A binder to this site on the PEGA domain-containing protein of Bdellovibrio bacteriovorus faced a mixed chemical problem: the mostly helical surface combined hydrophobic side chains with amides, threonines and acids. Covering nonpolar groups generally pays, while taking water from polar ones costs energy unless they find new partners.

Target sequence: MVKIESNPSGANVFLDSKNIGATPLELASDKYADPFSKEYLDIRVEKAGHQSRSVLASTRVSQDFLISLDPYSTDYYEKMVLPNFQDGANKMTKEILTLQAMVMSKKYDQAEERLKKFIEIYPNIAAAYVLQANIESSKNNLDQAIKNLERASSIDPEDTVVKRMLESFRRSVPR

Starting design, a 65-residue minibinder with two helices: MREKREERREKRRKEVEAIEKKLEIYYNRALRALSSITSPSVRRSLVRAIRNPFEKFRELLRALR

A model of the two together, with the target as the first chain:
Amino acid sequence: MVKIESNPSGANVFLDSKNIGATPLELASDKYADPFSKEYLDIRVEKAGHQSRSVLASTRVSQDFLISLDPYSTDYYEKMVLPNFQDGANKMTKEILTLQAMVMSKKYDQAEERLKKFIEIYPNIAAAYVLQANIESSKNNLDQAIKNLERASSIDPEDTVVKRMLESFRRSVPR
Amino acid sequence: MREKREERREKRRKEVEAIEKKLEIYYNRALRALSSITSPSVRRSLVRAIRNPFEKFRELLRALR
């Protein structure tokens, strides 16, 4: 039995690079038989905004760990994190506007290839799925267009434009 | 010795508050850049996409206080 606690609490615990839960966490050999077959568990603890720590825990004795995580410095946030927020917002905005212009110009093949990469990076932007639905509609793939509009509506349920598009497409599907 | 530790905590709070103010300036600047977008649905989608990371970053900064 290995007990892992952290300060701050609720830190993600990784065993052999796999996230196995959040502190406080108990590791028992009956649940983790393969890792416990080794002499030591390699445990890494992470919390957002804090430097990670690793410990080696014996599989042969019961152990309790209280892991204190040090926050990154304020200088790190000012020089590394803050500029990345601004740059990320700018890149996302520029790309979605480019995609919208491509779809409006009926460059559907180019738009679809580029939109696939955009969704991989930004999976929760409702407008991307609306653009994909327009592309699917251009191929007469109304079922797929509806699925994409449903995704957009689930991301932003209060967008009435998306709801109206969804109703319109559903009425167009043969029964 | 204890007074110096309290001075360090206060200095940290002021540093974090300064970073929060810069983040709010960048956030408002990003939102103002969206005002030229004529499609309300696209603008709404981008506002939400910028707001969510901003709120998460602000929470992280407040946890550092």

Everything said here about binding, structures and outcomes alike, was computed rather than measured. Each design was built from and compared with the reference, the best design so far, which at first was the starting sequence.

The first design carried K22→Y/L60→I. In helix 1, K22 formed a salt bridge with target E78 and lay against target L82; in helix 2, L60 touched target A48. The predicted effect was strongly negative, and the binder could not be placed reliably. Losing the charge pair was a plausible cause, although the two replacements could not be separated.

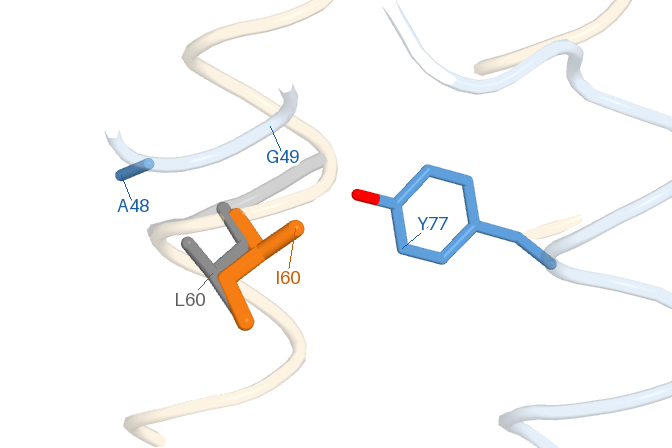
L60→I near target A48, G49 and Y77, with the old side chain in gray, the new one in orange and target residues in blue. These views use one predicted model apiece and draw its polar contacts as dashes; only those that persist from model to model count as bonds in the text.

Y27→I/V42→A altered two light contacts: Y27 in helix 1 grazed target F85, and V42 in helix 2 just reached target Q100 and A127. Predicted affinity decreased sharply. No dependable binding geometry emerged, and such faint original contacts did not explain so large a loss.

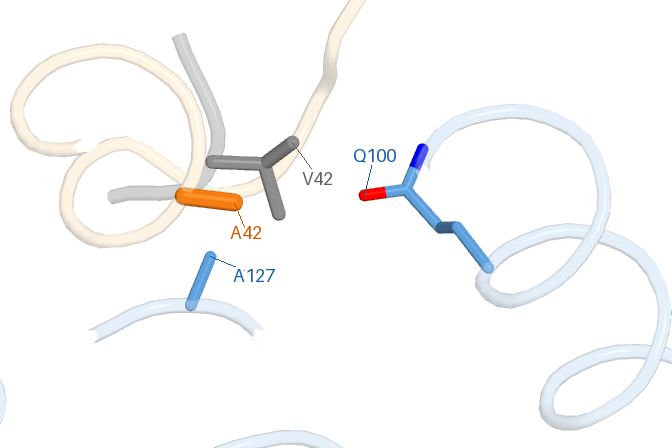
V42→A beside target Q100 and A127.

In L23→I/I50→L, each side chain became its isomer. L23 in helix 1 rested on target L82 and F85, and I50 in helix 2 on target A89 and M92. The calculation disfavored this design. I23 kept the same partners, but L50 moved to target F85. Binder V42 gained contact with target Q100, while binder Y26 lost target L82. With hydrophobicity nearly unchanged, side-chain shape probably mattered at one or both positions.

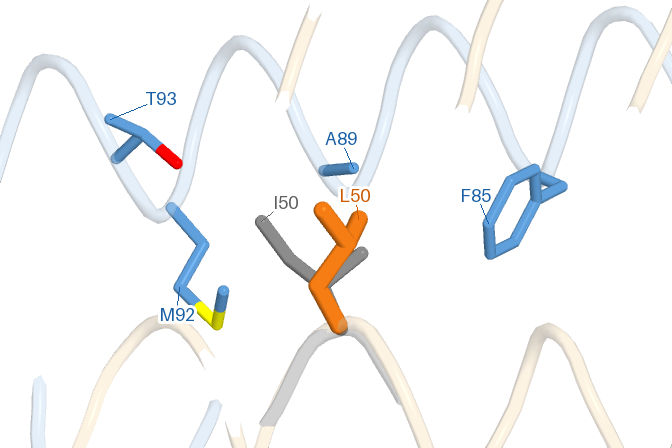
I50→L among target F85, A89, M92 and T93.

Next came I19→S/S41→R. I19 in helix 1 lay against target T74 and E78, while S41, early in helix 2, hydrogen-bonded to target D159 and touched target V161. The modelled interface deteriorated severely, leaving the binder's placement uncertain. Serine may have offered too little nonpolar surface at 19, or arginine too much bulk at 41.

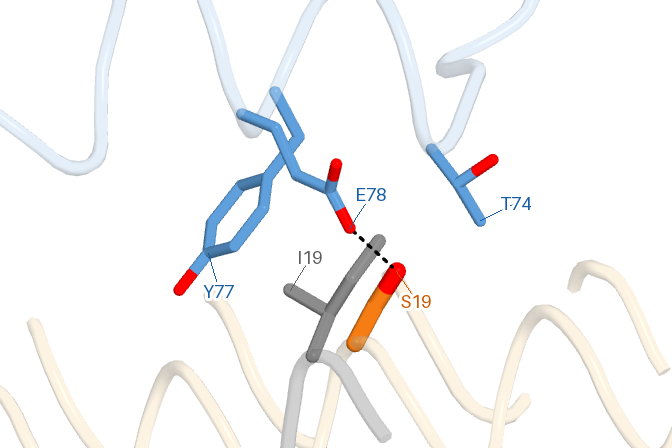
I19→S with target T74, Y77 and E78.

Y26→Q/L60→K replaced a helix 1 tyrosine lying on target L82 and Q86, and the leucine next to target A48. Predicted affinity increased, and this design became the reference. Q26 kept both contacts and hydrogen-bonded to the backbones of the same residues, while K60 met target Y72 with a hydrogen bond. Binder R29 also reached target Q86. Long side chains with polar tips seemed to suit these surroundings, though neither could be credited alone.

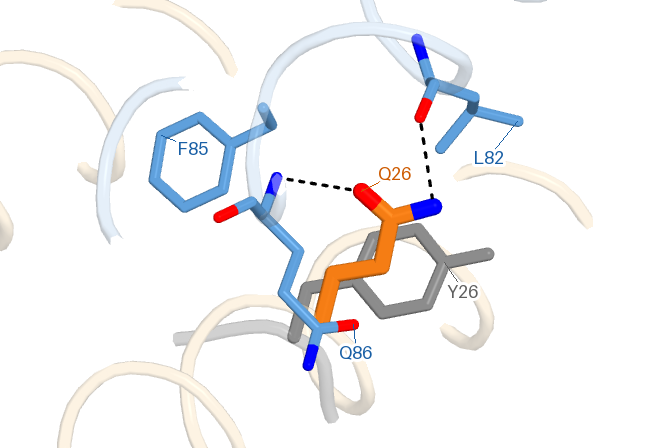
Y26→Q alongside target L82, F85 and Q86.

R48→K kept a positive charge in helix 2, where the arginine hydrogen-bonded to the backbone of target I155 and leaned on target D156. The predicted effect was positive, and the lysine was carried forward. K48 formed a salt bridge with target D156, which the arginine had made at the start but lacked in the outgoing reference. The shorter side chain may have positioned its charge better.

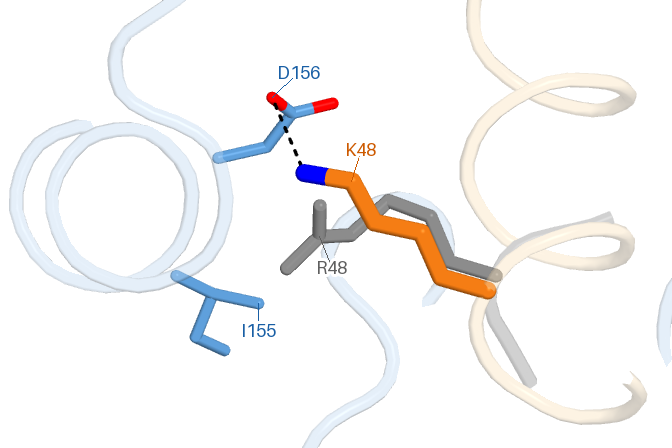
R48→K next to target I155 and D156.

Y27→E put an acid in place of a ring that by then rested against target F85. This design was heavily disfavored by the calculation. E27 only brushed target Q86, and the neighboring binder Q26 lost its hydrogen bonds to the target backbone. A carboxylate was probably a poor neighbor for phenylalanine, and the earlier isoleucine design also fitted a preference for tyrosine here.

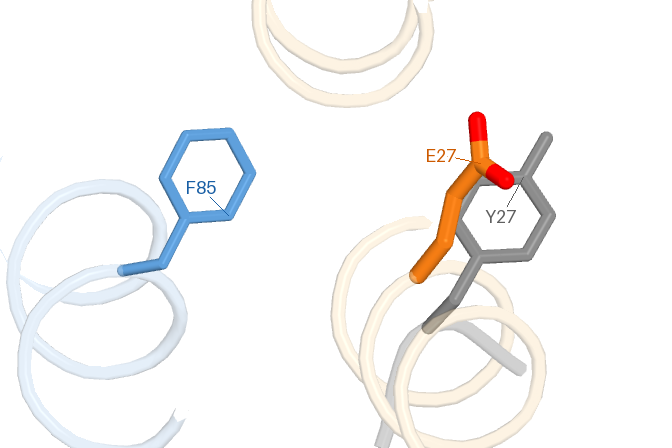
Y27→E and target F85.

In E15→L/L46→D, one acid was removed and another introduced. E15 in helix 1 hydrogen-bonded to target T74, and L46 in helix 2 sat against target T93 and I96. Predicted affinity decreased greatly, and no trustworthy complex was obtained. Burying aspartate on a largely nonpolar patch was likely costly, but the lost hydrogen bond could have contributed.

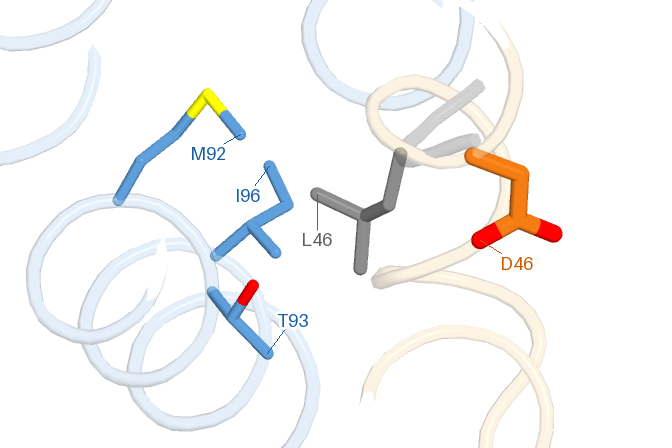
L46→D, laid onto the earlier design's pose, near target M92, T93 and I96.

F54→M/F57→I exchanged two rings in helix 2 for nonaromatic side chains. Both touched target F85; F57 also contacted target V81 and Y77, with a backbone hydrogen bond to the latter. The modelled interface improved, giving a new reference. M54 stayed on target F85, and I57 covered target V81 and F85. Elsewhere, binder Q26 traded its bonds to the target backbone for one to the side chain of target Q86, binder Y27 eased off target F85, and the backbone of binder S36 bonded to target Q100. Together, the smaller residues may have let the helices settle more comfortably.

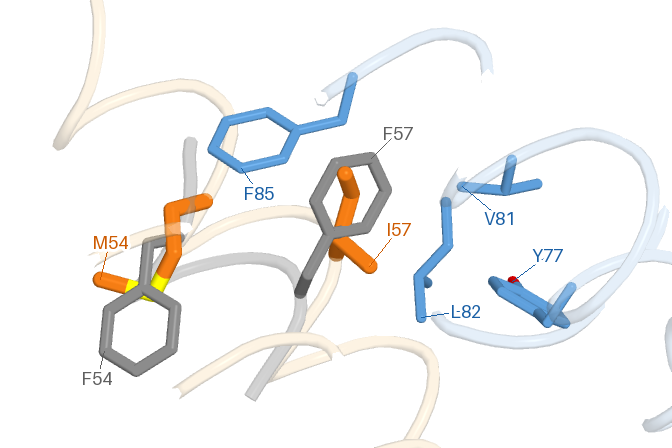
F54→M/F57→I facing target Y77, V81, L82 and F85.

L46→F/K60→G enlarged one side chain and removed another. In the reference, L46 touched target M92 and I96, and K60 lay along target Y77. The predicted effect was negative. F46 kept its partners and added target F118, I125 and A127, whereas G60 scarcely reached the target, and binder Q26 lost its hydrogen bond to target Q86. The ring may have displaced its neighbors, or glycine may have cost packing and helix stability. Extra contacts at one position were no guarantee of an overall gain.

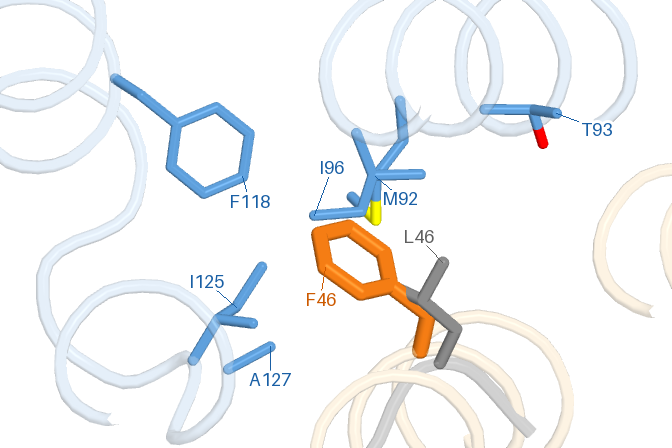
L46→F amid target M92, I96, F118, I125 and A127.

A30→N/I37→L changed a helix 1 alanine that hardly met target A89 and a loop isoleucine resting on target L97. The calculation favored the pair, and both entered the reference. N30 lay against target A89 and hydrogen-bonded to target N90 and T93, while L37 spanned target I96, L97 and Q100. Binder Q26 switched its hydrogen bond to target N90, and binder T38 gained one to target Q100. Either the polar network or the broader loop packing could have explained the gain.

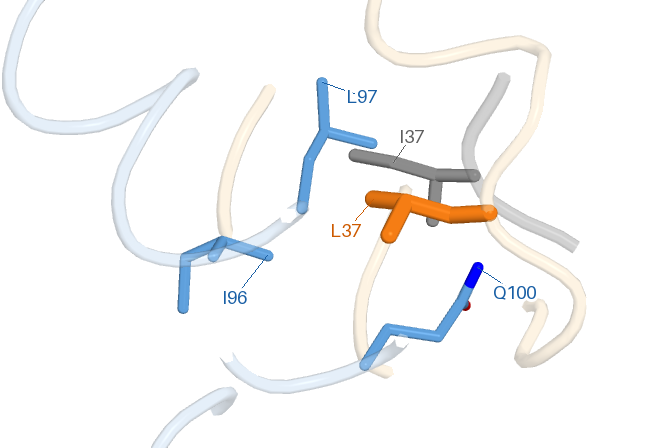
I37→L by target I96, L97 and Q100.

L37→I restored the original loop residue, replacing the leucine that touched target I96, L97 and Q100. Predicted affinity was essentially unchanged, and the reference kept leucine. I37 did not reach target I96, and binder T38 lost a hydrogen bond to target Q100. Those contacts apparently mattered little, which pointed to N30 as the main source of the preceding gain.

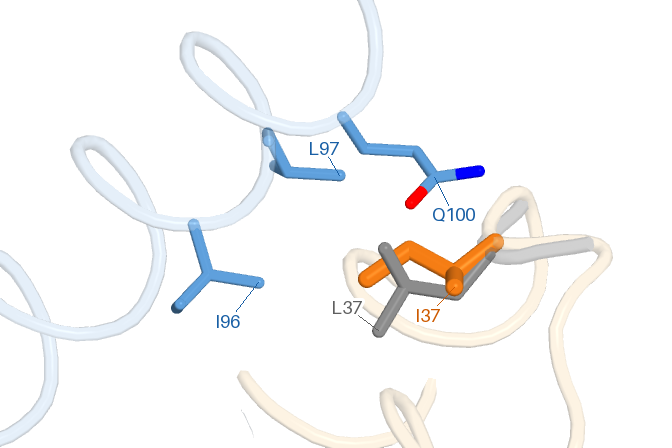
L37→I with target I96, L97 and Q100.

A33→V/I50→A added bulk in helix 1, where A33 skimmed target T93 and L97, and removed it where I50 contacted target F85 and A89. The calculation strongly disfavored this design and gave no reliable arrangement of the two chains. Alanine may have left a gap at 50, consistent with a need for isoleucine's size and shape, though crowding by valine was also possible.

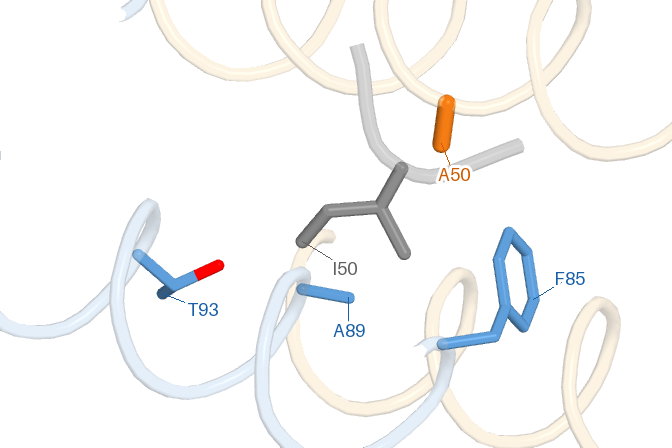
I50→A near target F85, A89 and T93.

K22→N placed a short, neutral amide where lysine paired with target E78 and lay on target L82. The modelled interface deteriorated markedly. N22 made only glancing contact with target L82 and Q86, and binder I19, Q26 and N30 each lost some packing. In keeping with the earlier tyrosine design, this suggested that the position needed lysine's charge and reach.

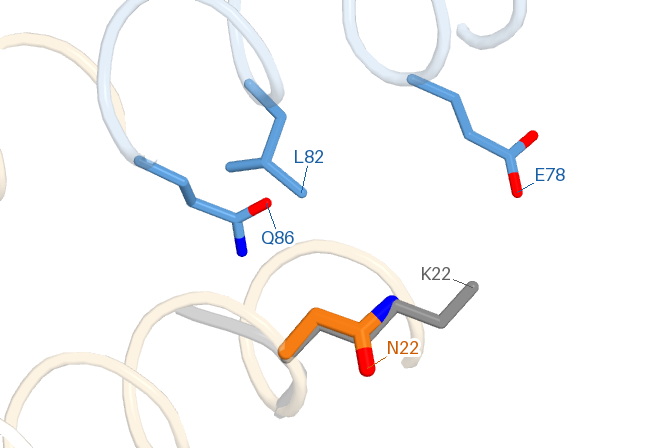
K22→N beside target E78, L82 and Q86.

S41→D replaced the serine that hydrogen-bonded to target D159 and, in this reference, touched target V130. A large decrease in predicted affinity followed. D41 contacted target V161 without the hydrogen bond, and the distant binder K60 lost a salt bridge it had acquired with target D70. Repulsion between the aspartates was a likely cause; a preference for a small, neutral hydrogen-bond donor would fit the arginine design too.

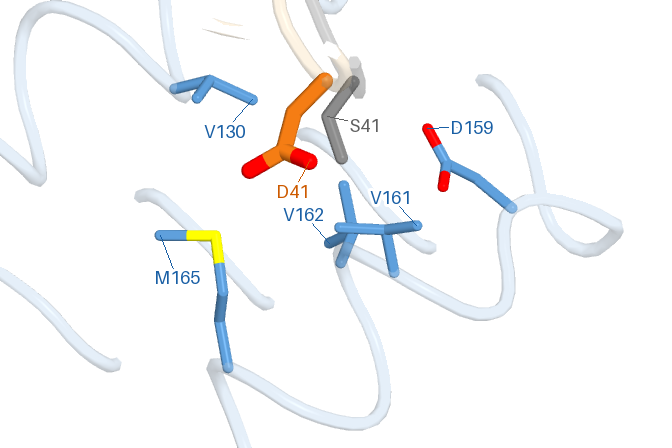
S41→D among target V130, D159, V161 and V162.

L23→V/L46→R shortened the leucine on target L82 and F85 and put a cation in place of the one on target M92 and I96. The predicted effect was severely negative, with no credible bound position. Like aspartate, arginine probably sat poorly in the nonpolar surroundings of 46, while valine may have fallen short of its partners.

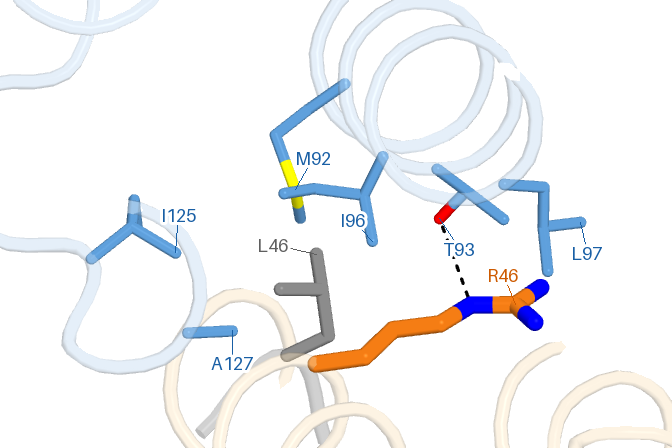
L46→R near target M92, I96, I125 and A127.

The best design overall carried Y26→Q/A30→N/I37→L/R48→K/F54→M/F57→I/L60→K. The calculation favored it by a wide margin over the start, and its interface was predicted with confidence.

Its sequence: MREKREERREKRRKEVEAIEKKLEIQYNRNLRALSSLTSPSVRRSLVKAIRNPMEKIREKLRALR

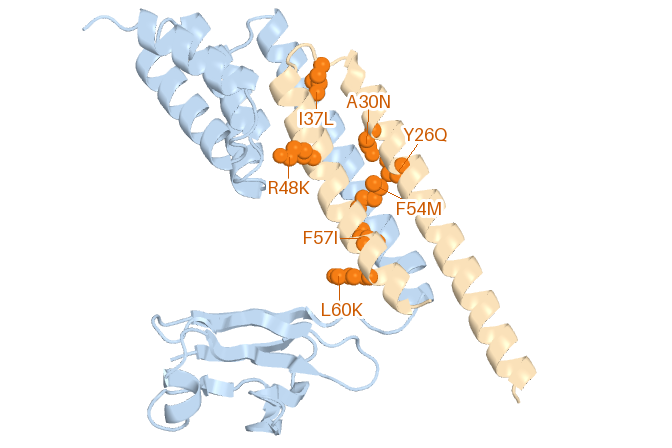
The final complex, with the target in pale blue, the binder in pale orange and side chains that differ from the start as orange spheres.

The predictions favored a binder with a nonpolar center of medium-sized side chains: L23, I50, M54 and I57 around target F85, and L46 on target M92 and I96. Binder I19, L61 and L64 extended this surface over target Y77, and either leucine or isoleucine served at 37. Around that center they favored well-matched polar groups: lysines at 22 and 48 for target E78 and D156, serine at 41 for target D159, and asparagine at 30 for target N90 and T93. Binder Q26 and K60, like M54 and I57, were favored as a pair.

The clearest things to avoid, by these predictions, were an acid at binder position 27 or 41 and a short, neutral residue at 22. Charge or extra bulk at 46, and smaller or differently branched residues at 23 and 50, also looked unfavorable, though that evidence came only from paired replacements.